# Substitutions in a minibinder against a DnaA C-terminal domain protein

The target was the chromosomal replication initiator DnaA C-terminal domain-containing protein from a Flavobacteriaceae bacterium.

Target sequence: MTNNLYLNVGYLNDKDGKAQQEMTQKKALAITKERVKLMGYNWNELKSAKRHRHLTDMRKVVCSYLYDNRWTFPQIGKLLKMDHSSAIYHRRTFNELLQTDDQIQTLWLQFKNIQ

Starting binder sequence: NNDFSPADQQALIKILRRLARKALKRGDAGFIQTLRNIAAGNPVLKKVFDEVMAEDKAQRGQHQ

Modelled complex:
């Protein structure tokens, strides 16, 4: 029982929790795609290898939003066609820039304010 | 649920105040107009933006 509980605490208690996490992830992705389109971005360009600043700034926003909504960095990397280490870097950089950077703060204000 | 929780509102208010004050200090009229447009669709953010504008006008009046 204890080993079974220990090994399966995440899986057994996760039966409803896994479904809730997947629903949260699906909703966050749908919201992300809609908001980036409303802000004038092309979703396929966000997944591309292009390194224009306006795309990399939005990728930081997307990585951070999805991570806040139960996505793992490997999942984010797969979605955006980048290594999960790049997704980690984007999240950490976003947190730093959000403190002081006008462009990141403006993008976050716009993104979160869309309803 | 709304992706705009009370905690999210407070964080966005702080950001808007910072950006608006910075734009005013620099005299960046284009950025001020951008922030006005962003805030216009949200009554909470619009009130915050208008408060920052009024605060700046009062401070400039004291130094004139």
């Amino acid at each position: 029982m204890t080993n079974n509980l220990y090994l399966n605490v995440g899986y057994l208690n996760d039966k409803d929790g896994k479904a809730q996490q997947e629903m949260t992830q699906k909703k966050a992705l749908a919201i992300t795609k809609e908001r980036v389109k409303l802000m004038g971005y092309n979703w396929n360009e966000l997944k591309s290898a292009k390194r224009h600043r306006h795309l990399t700034d939005m990728r930081k926003v997307v990585c951070s939003y999805l991570y806040d909504n139960r996505w793992t960095f490997p999942q984010i990397g797969k979605l955006l066609k980048m290594d999960h280490s790049s997704a980690i870097y984007h999240r950490r950089t976003f947190n730093e820039l959000l403190q002081t950077d006008d462009q990141i703060q403006t993008l976050w204000l716009q993104f979160k304010n869309i309803q | 649920n709304n992706d705009f929780s009370p905690a999210d509102q407070q964080a966005l208010i702080k950001i808007l105040r910072r950006l608006a004050r910075k734009a005013l200090k620099r005299g960046d009229a284009g950025f001020i107009q951008t922030l006005r447009n962003i805030a216009a669709g949200n009554p909470v953010l619009k009130k915050v933006f208008d408060e920052v504008m009024a605060e700046d006008k009062a401070q400039r009046g004291q130094h004139q």

All structures and binding outcomes here were predicted from modeled complexes, not measured.

## Round 1

I15->L/G41->Q was predicted to stabilize the complex and became the parent sequence. On binder helix 1, I15 had rested against target L98 and Q105, whereas leucine met Q105 and L109. On helix 2, G41 had made no steady contact, and glutamine grazed target N113 and I114. Binder L45 also reached target N113, while binder L19 left target T106. Either substitution may have improved the fit.

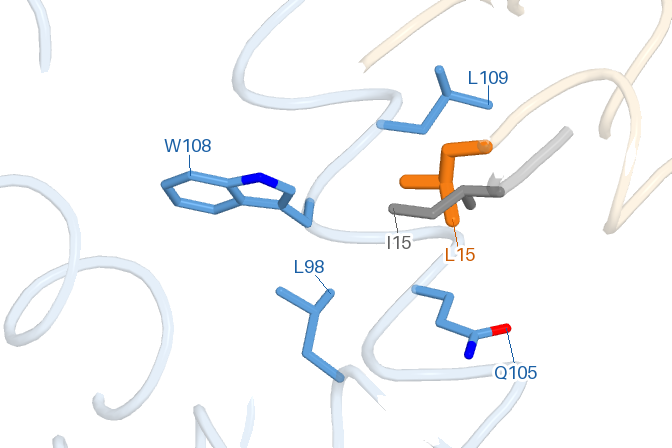
I15->L beside target L98, Q105, W108 and L109, with the old side chain gray, the new one orange and target residues blue. In every panel, a dashed line is a polar contact in that particular model; the description keeps to bonds found in a majority of the models.

## Round 2

After N1->S/L12->R, the predicted affinity was far lower, and the parent sequence was kept. The binder's terminal serine replaced a few glancing contacts with a backbone hydrogen bond to target D68. On helix 1, L12 had lain against target L109 and K112; arginine kept L109 and hydrogen-bonded to target N113. Placing a positive charge near K112 may have outweighed the new bonds.

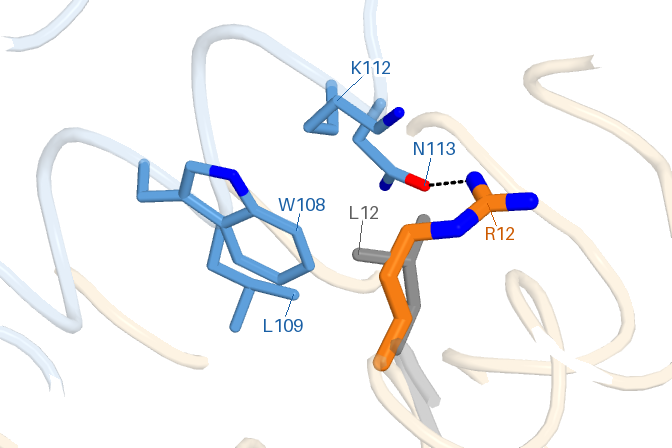
L12->R near target W108, L109, K112 and N113.

## Round 3

D3->N/N42->D strongly disfavored binding in the model and was dropped. No reliable complex emerged. In the parent sequence, loop residue D3 formed salt bridges with target R35 and K112 and a hydrogen bond with target Y65, while N42 hydrogen-bonded to target N113. Asparagine cannot form those salt bridges, and aspartate lacks a side-chain hydrogen-bond donor, so either substitution could have been costly.

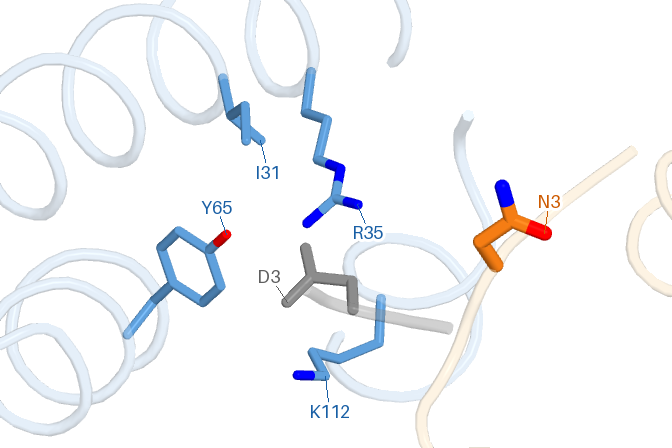
D3->N laid onto the parent sequence's pose, near target R35, Y65 and K112.

## Round 4

With L19->F/F31->Y engineered into the binder, the target was expected to find it a much looser partner, and the pair was discarded. L19 on helix 1 had touched target Q105, and F31 on helix 2 had touched target D102. The variant's placement was uncertain, so crowding by the larger side chains remained only a possibility.

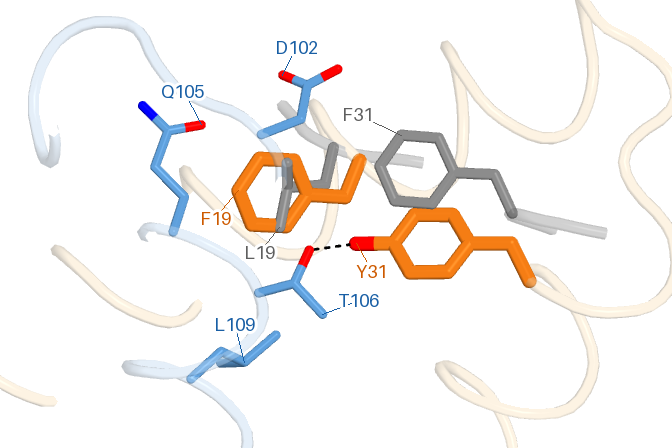
L19->F/F31->Y with target D102, Q105, T106 and L109.

## Round 5

The outcome of Q41->K/N42->V was a large predicted loss of binding, so the parent sequence stood. At the end of binder helix 2, lysine only brushed target N113. Valine touched N113 but could not reproduce the hydrogen bond from N42, and binder I38 lost its backbone hydrogen bond to the same residue. This suggested that N113 needed polar partners as well as close contact.

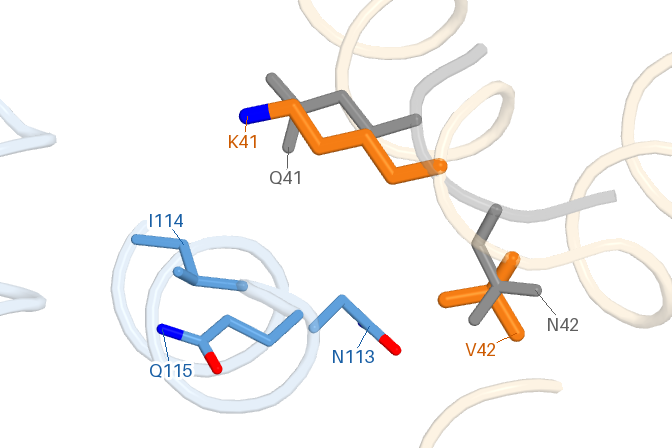
Q41->K/N42->V beside target N113, I114 and Q115.

## Round 6

The F4->P/F31->H variant showed essentially unchanged predicted binding and was not adopted. Proline gave up the binder loop's contact with target Q115, and histidine exchanged contact with target D102 for a hydrogen bond to target T106. Binder D3 lost target R35 and Y65, while binder N2 and L19 reached target I31 and T106, respectively. Gains and losses may have canceled.

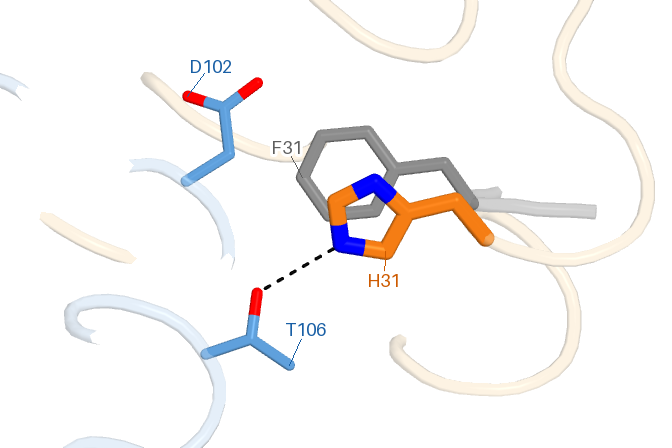
F31->H near target D102 and T106.

## Round 7

K22->Y/R26->H/F31->Y was predicted to destabilize the complex severely and was set aside. All three original binder residues had contacted target D102, with K22 and R26 forming salt bridges from helix 1. The model could not place the variant with confidence. Tyrosine and a mostly neutral histidine would poorly replace those positive charges, though F31->Y may also have contributed.

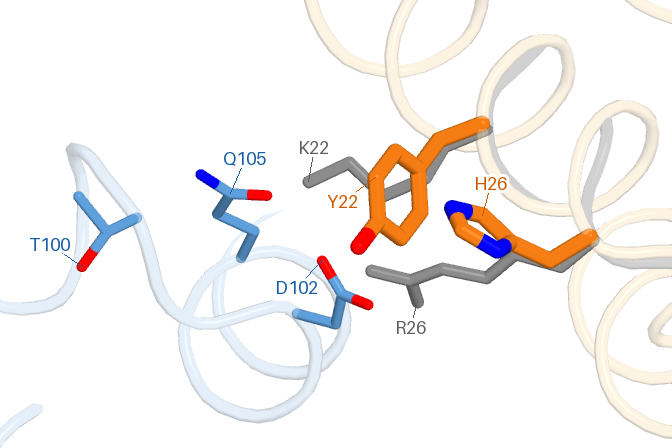
K22->Y/R26->H laid onto the parent sequence's pose, near target T100, D102 and Q105.

## Round 8

After L19->Y/K22->R/F31->R, the computed affinity was much lower, and the parent sequence remained. Y19 kept target Q105, added L109 and hydrogen-bonded to the L98 backbone. R22 bonded to the target Q99 backbone in place of the salt bridge to D102. R31 formed its own bridge to D102 and hydrogen bonds to target Q105 and T106. Binder D3, however, lost its bridge to target K112 and its close fit against Y65. The many new polar contacts may not have repaid the disruption of existing ones.

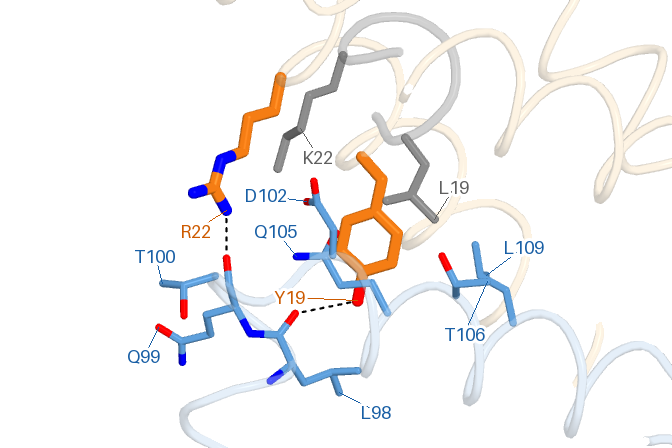
L19->Y/K22->R among target L98, Q99, D102, Q105 and L109.

## Round 9

R18->I/R26->Y/F31->Y heavily disfavored predicted binding and was not retained. Binder R18 had only skimmed target L98, Q99 and Q105, but R26 had formed a salt bridge with target D102, which F31 also touched. No dependable arrangement was found. Removing two positive charges near D102 was a plausible cause, although F31->Y had now appeared in three variants that could not be placed.

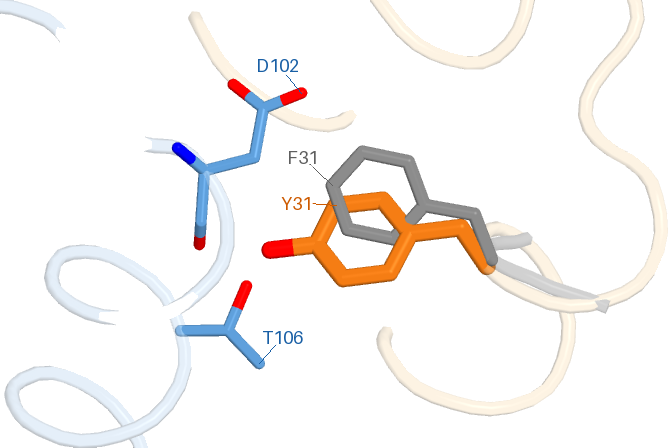
F31->Y laid onto the parent sequence's pose, near target D102 and T106.

## Round 10

With D3->N/L45->E, the binder was modeled as a far looser partner, and the parent sequence was kept. Its position on the target was unresolved. The substitutions again removed the charge that paired with target R35 and K112, and put a carboxylate on binder helix 3 where leucine had touched target N113. As in round 3, the effect of D3->N could not be separated from that of its companion.

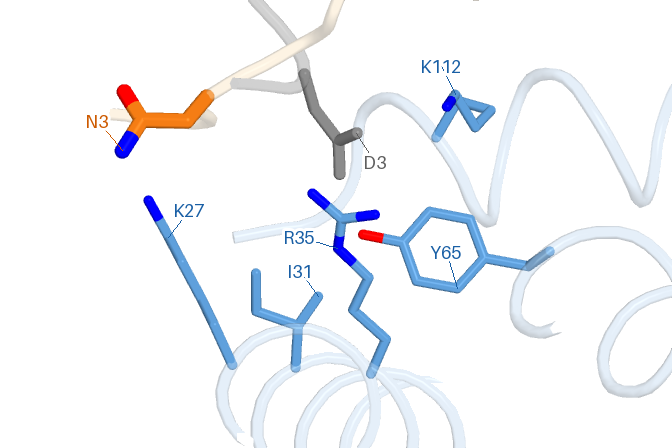
D3->N with target R35, Y65 and K112.

## Round 11

The outcome of L12->F/I38->F was a steep loss of predicted binding, and both were discarded. Binder L12 and I38 had met target L109 from different helices, with L12 also touching target K112 and I38 touching Q110. No trustworthy complex was obtained. Two aromatic rings may have been too bulky for the space around L109.

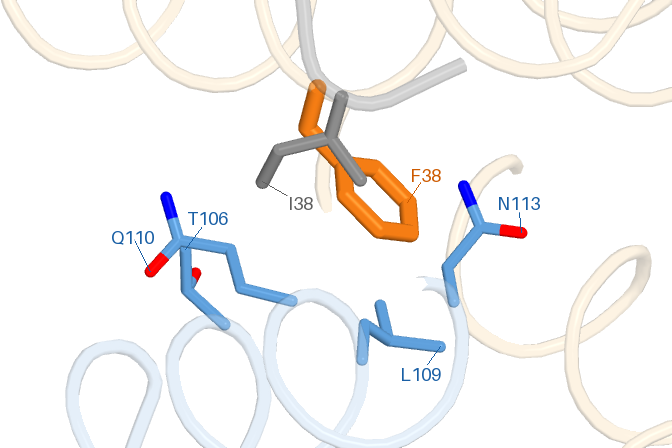
I38->F near target T106, L109, Q110 and N113.

## Round 12

The D8->E/L12->Q variant showed better predicted binding and became the parent sequence. On helix 1, the longer E8 preserved the salt bridge to target K112. Q12 kept contact with target L109 and added a hydrogen bond to target N113, as arginine had in round 2, but without a positive charge. Binder F4 settled against K112 and N113, and binder Q41 against N113, while binder D3 lost target R35 and Y65. Closer engagement of N113 may explain the gain, though neither substitution was tested alone.

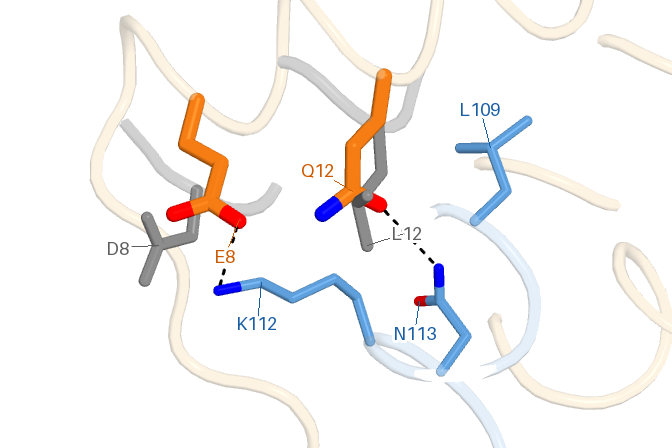
D8->E/L12->Q beside target L109, K112 and N113.

## Round 13

A11->F/R18->K/D56->H was predicted to stabilize the complex further, and all three were carried forward. A11 on helix 1 had made no steady contact, whereas phenylalanine reached target L98 and W108. K18 preserved the salt bridge to target D102 and hydrogen bond to Q105 that R18 had been making. Position 56 on helix 3 stayed clear of the target, and binder Q41 lost contact with target I114. Covering the hydrophobic patch was the likeliest benefit, but this was not isolated.

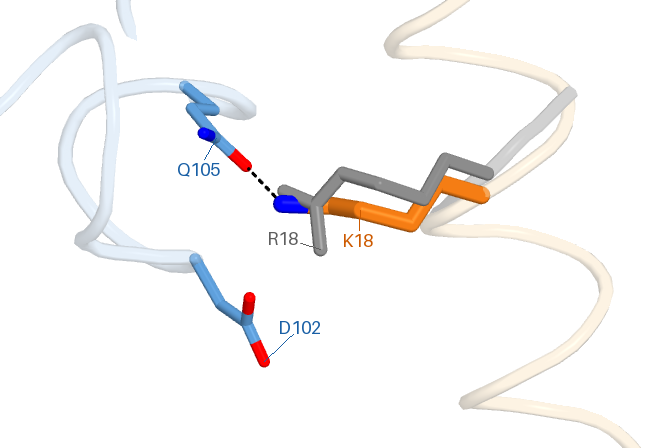
R18->K near target D102 and Q105.

## Round 14

After L16->A/L19->K/K22->W, the expected affinity dropped sharply, so the parent sequence stood. On helix 1, L16 had lightly touched target L109, L19 had lain against target D102 and Q105, and K22 had formed a salt bridge with D102. The variant could not be positioned reliably. It lost two leucines and the charge at 22, and a lysine at 19 apparently did not compensate.

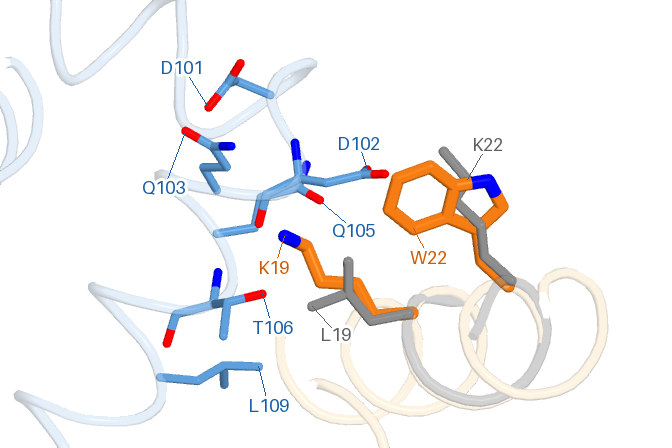
L19->K/K22->W laid onto the parent sequence's pose, near target D102, Q105, T106 and L109.

## Round 15

E8->W/Q12->L strongly disfavored binding in the prediction and was dropped. Tryptophan touched target K112 but could not form a salt bridge, and leucine kept target L109 but lost the hydrogen bond to N113. Neither retained contact with target W108. Binder F4 left K112 and N113, and binder F11 left target L98. Binder D3 regained target R35 and Y65, which seemed a poor exchange for the polar contacts on helix 1.

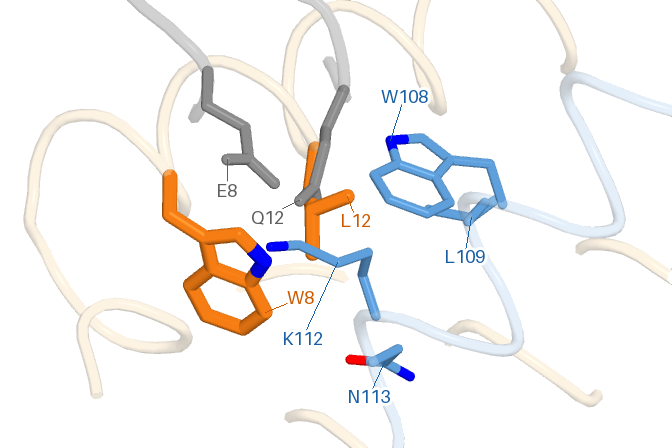
E8->W/Q12->L beside target W108, L109, K112 and N113.

## Round 16

With Q12->R/F31->H/L35->Q, the target was predicted to find the binder a much looser partner, and the parent sequence was retained. The model gave no credible placement. Binder Q12 had engaged target W108, L109 and N113, while F31 and L35 on helix 2 only grazed target T106. Arginine at 12 was again suspect, although making two hydrophobic positions polar might also have weakened the binder's fold.

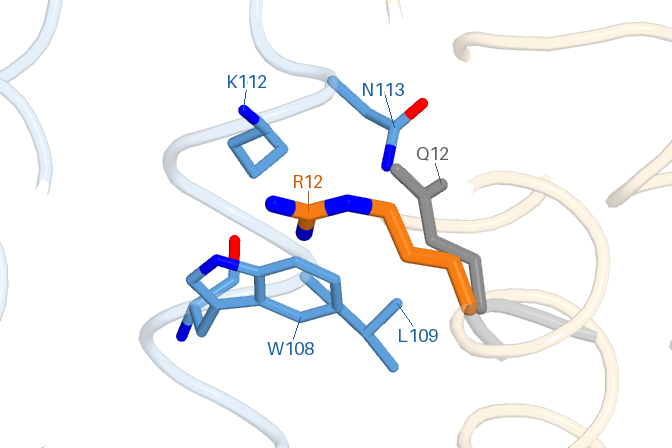
Q12->R laid onto the parent sequence's pose, near target W108, L109, K112 and N113.

## Round 17

The outcome of F11->L/L24->F was no real change in predicted binding, and the parent sequence was kept. Leucine at 11 held target W108 but lost L98, while binder L16 moved against target L109. Position 24 on helix 1 had no steady target contact before or after. An aromatic ring at 11 therefore appeared dispensable when another hydrophobic side chain covered W108.

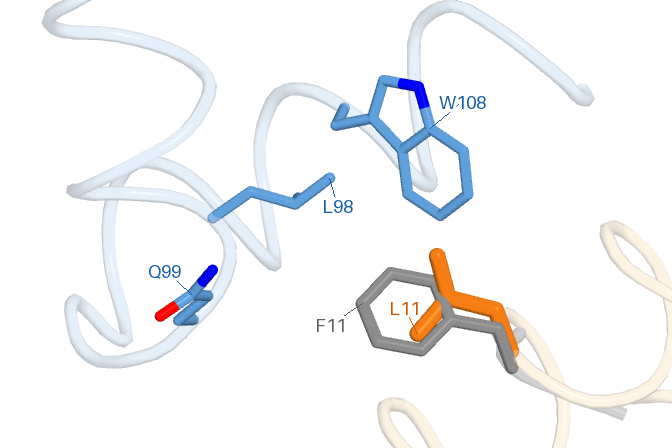
F11->L near target L98, Q99 and W108.

## Round 18

The Q12->F/Q41->E variant showed poorer predicted binding and was not adopted. F12 touched target W108, L109 and K112 but could not hydrogen-bond to N113. E41 only brushed N113 and lost the hydrogen bonds Q41 had made with target Q115. Binder E8, F11 and L15 all left W108, suggesting that the ring had displaced them. Binder L16 gained contact with L109 and binder I38 a backbone bond to N113, evidently too little to compensate.

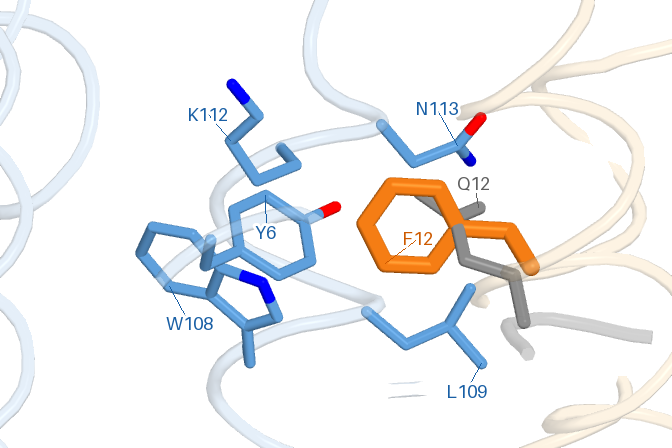
Q12->F among target W108, L109, K112 and N113.

## What the predictions favored

The best design came from round 13 and carried D8->E/A11->F/L12->Q/I15->L/R18->K/G41->Q/D56->H. It was predicted to bind far better than the starting binder, with a confidently modeled interface.

Final binder sequence: NNDFSPAEQQFQIKLLRKLARKALKRGDAGFIQTLRNIAAQNPVLKKVFDEVMAEHKAQRGQHQ

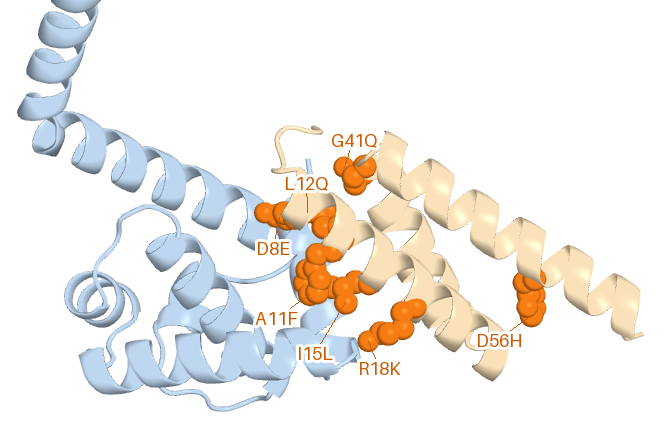
The final complex, with the target pale blue, the binder pale orange and side chains that differ from the start as orange spheres.

The predictions favored a binder that covered the target's C-terminal helix with hydrophobic side chains and matched the polar groups along it. Binder F11 and L15 covered target W108, with leucine apparently also acceptable at 11. Binder L19 lay against target D102 and Q105, and I38 against target L109 and Q110. Positive side chains at binder 18, 22 and 26 paired with target D102, and an acidic one at 8 paired with target K112. Neutral amides at binder 12, 41 and 42 surrounded target N113 and reached Q115, supported by binder F4.

The predictions disfavored variants with arginine or phenylalanine at binder 12, aromatics at 19, 22 or 38, tyrosine at 31, charges at 41, or replacement of N42. They also disfavored removing the charge at 3, 8, 22 or 26, although the contacts of D3 with target R35 and Y65 appeared expendable. Because every round combined substitutions, these preferences remained inferences from groups of changes.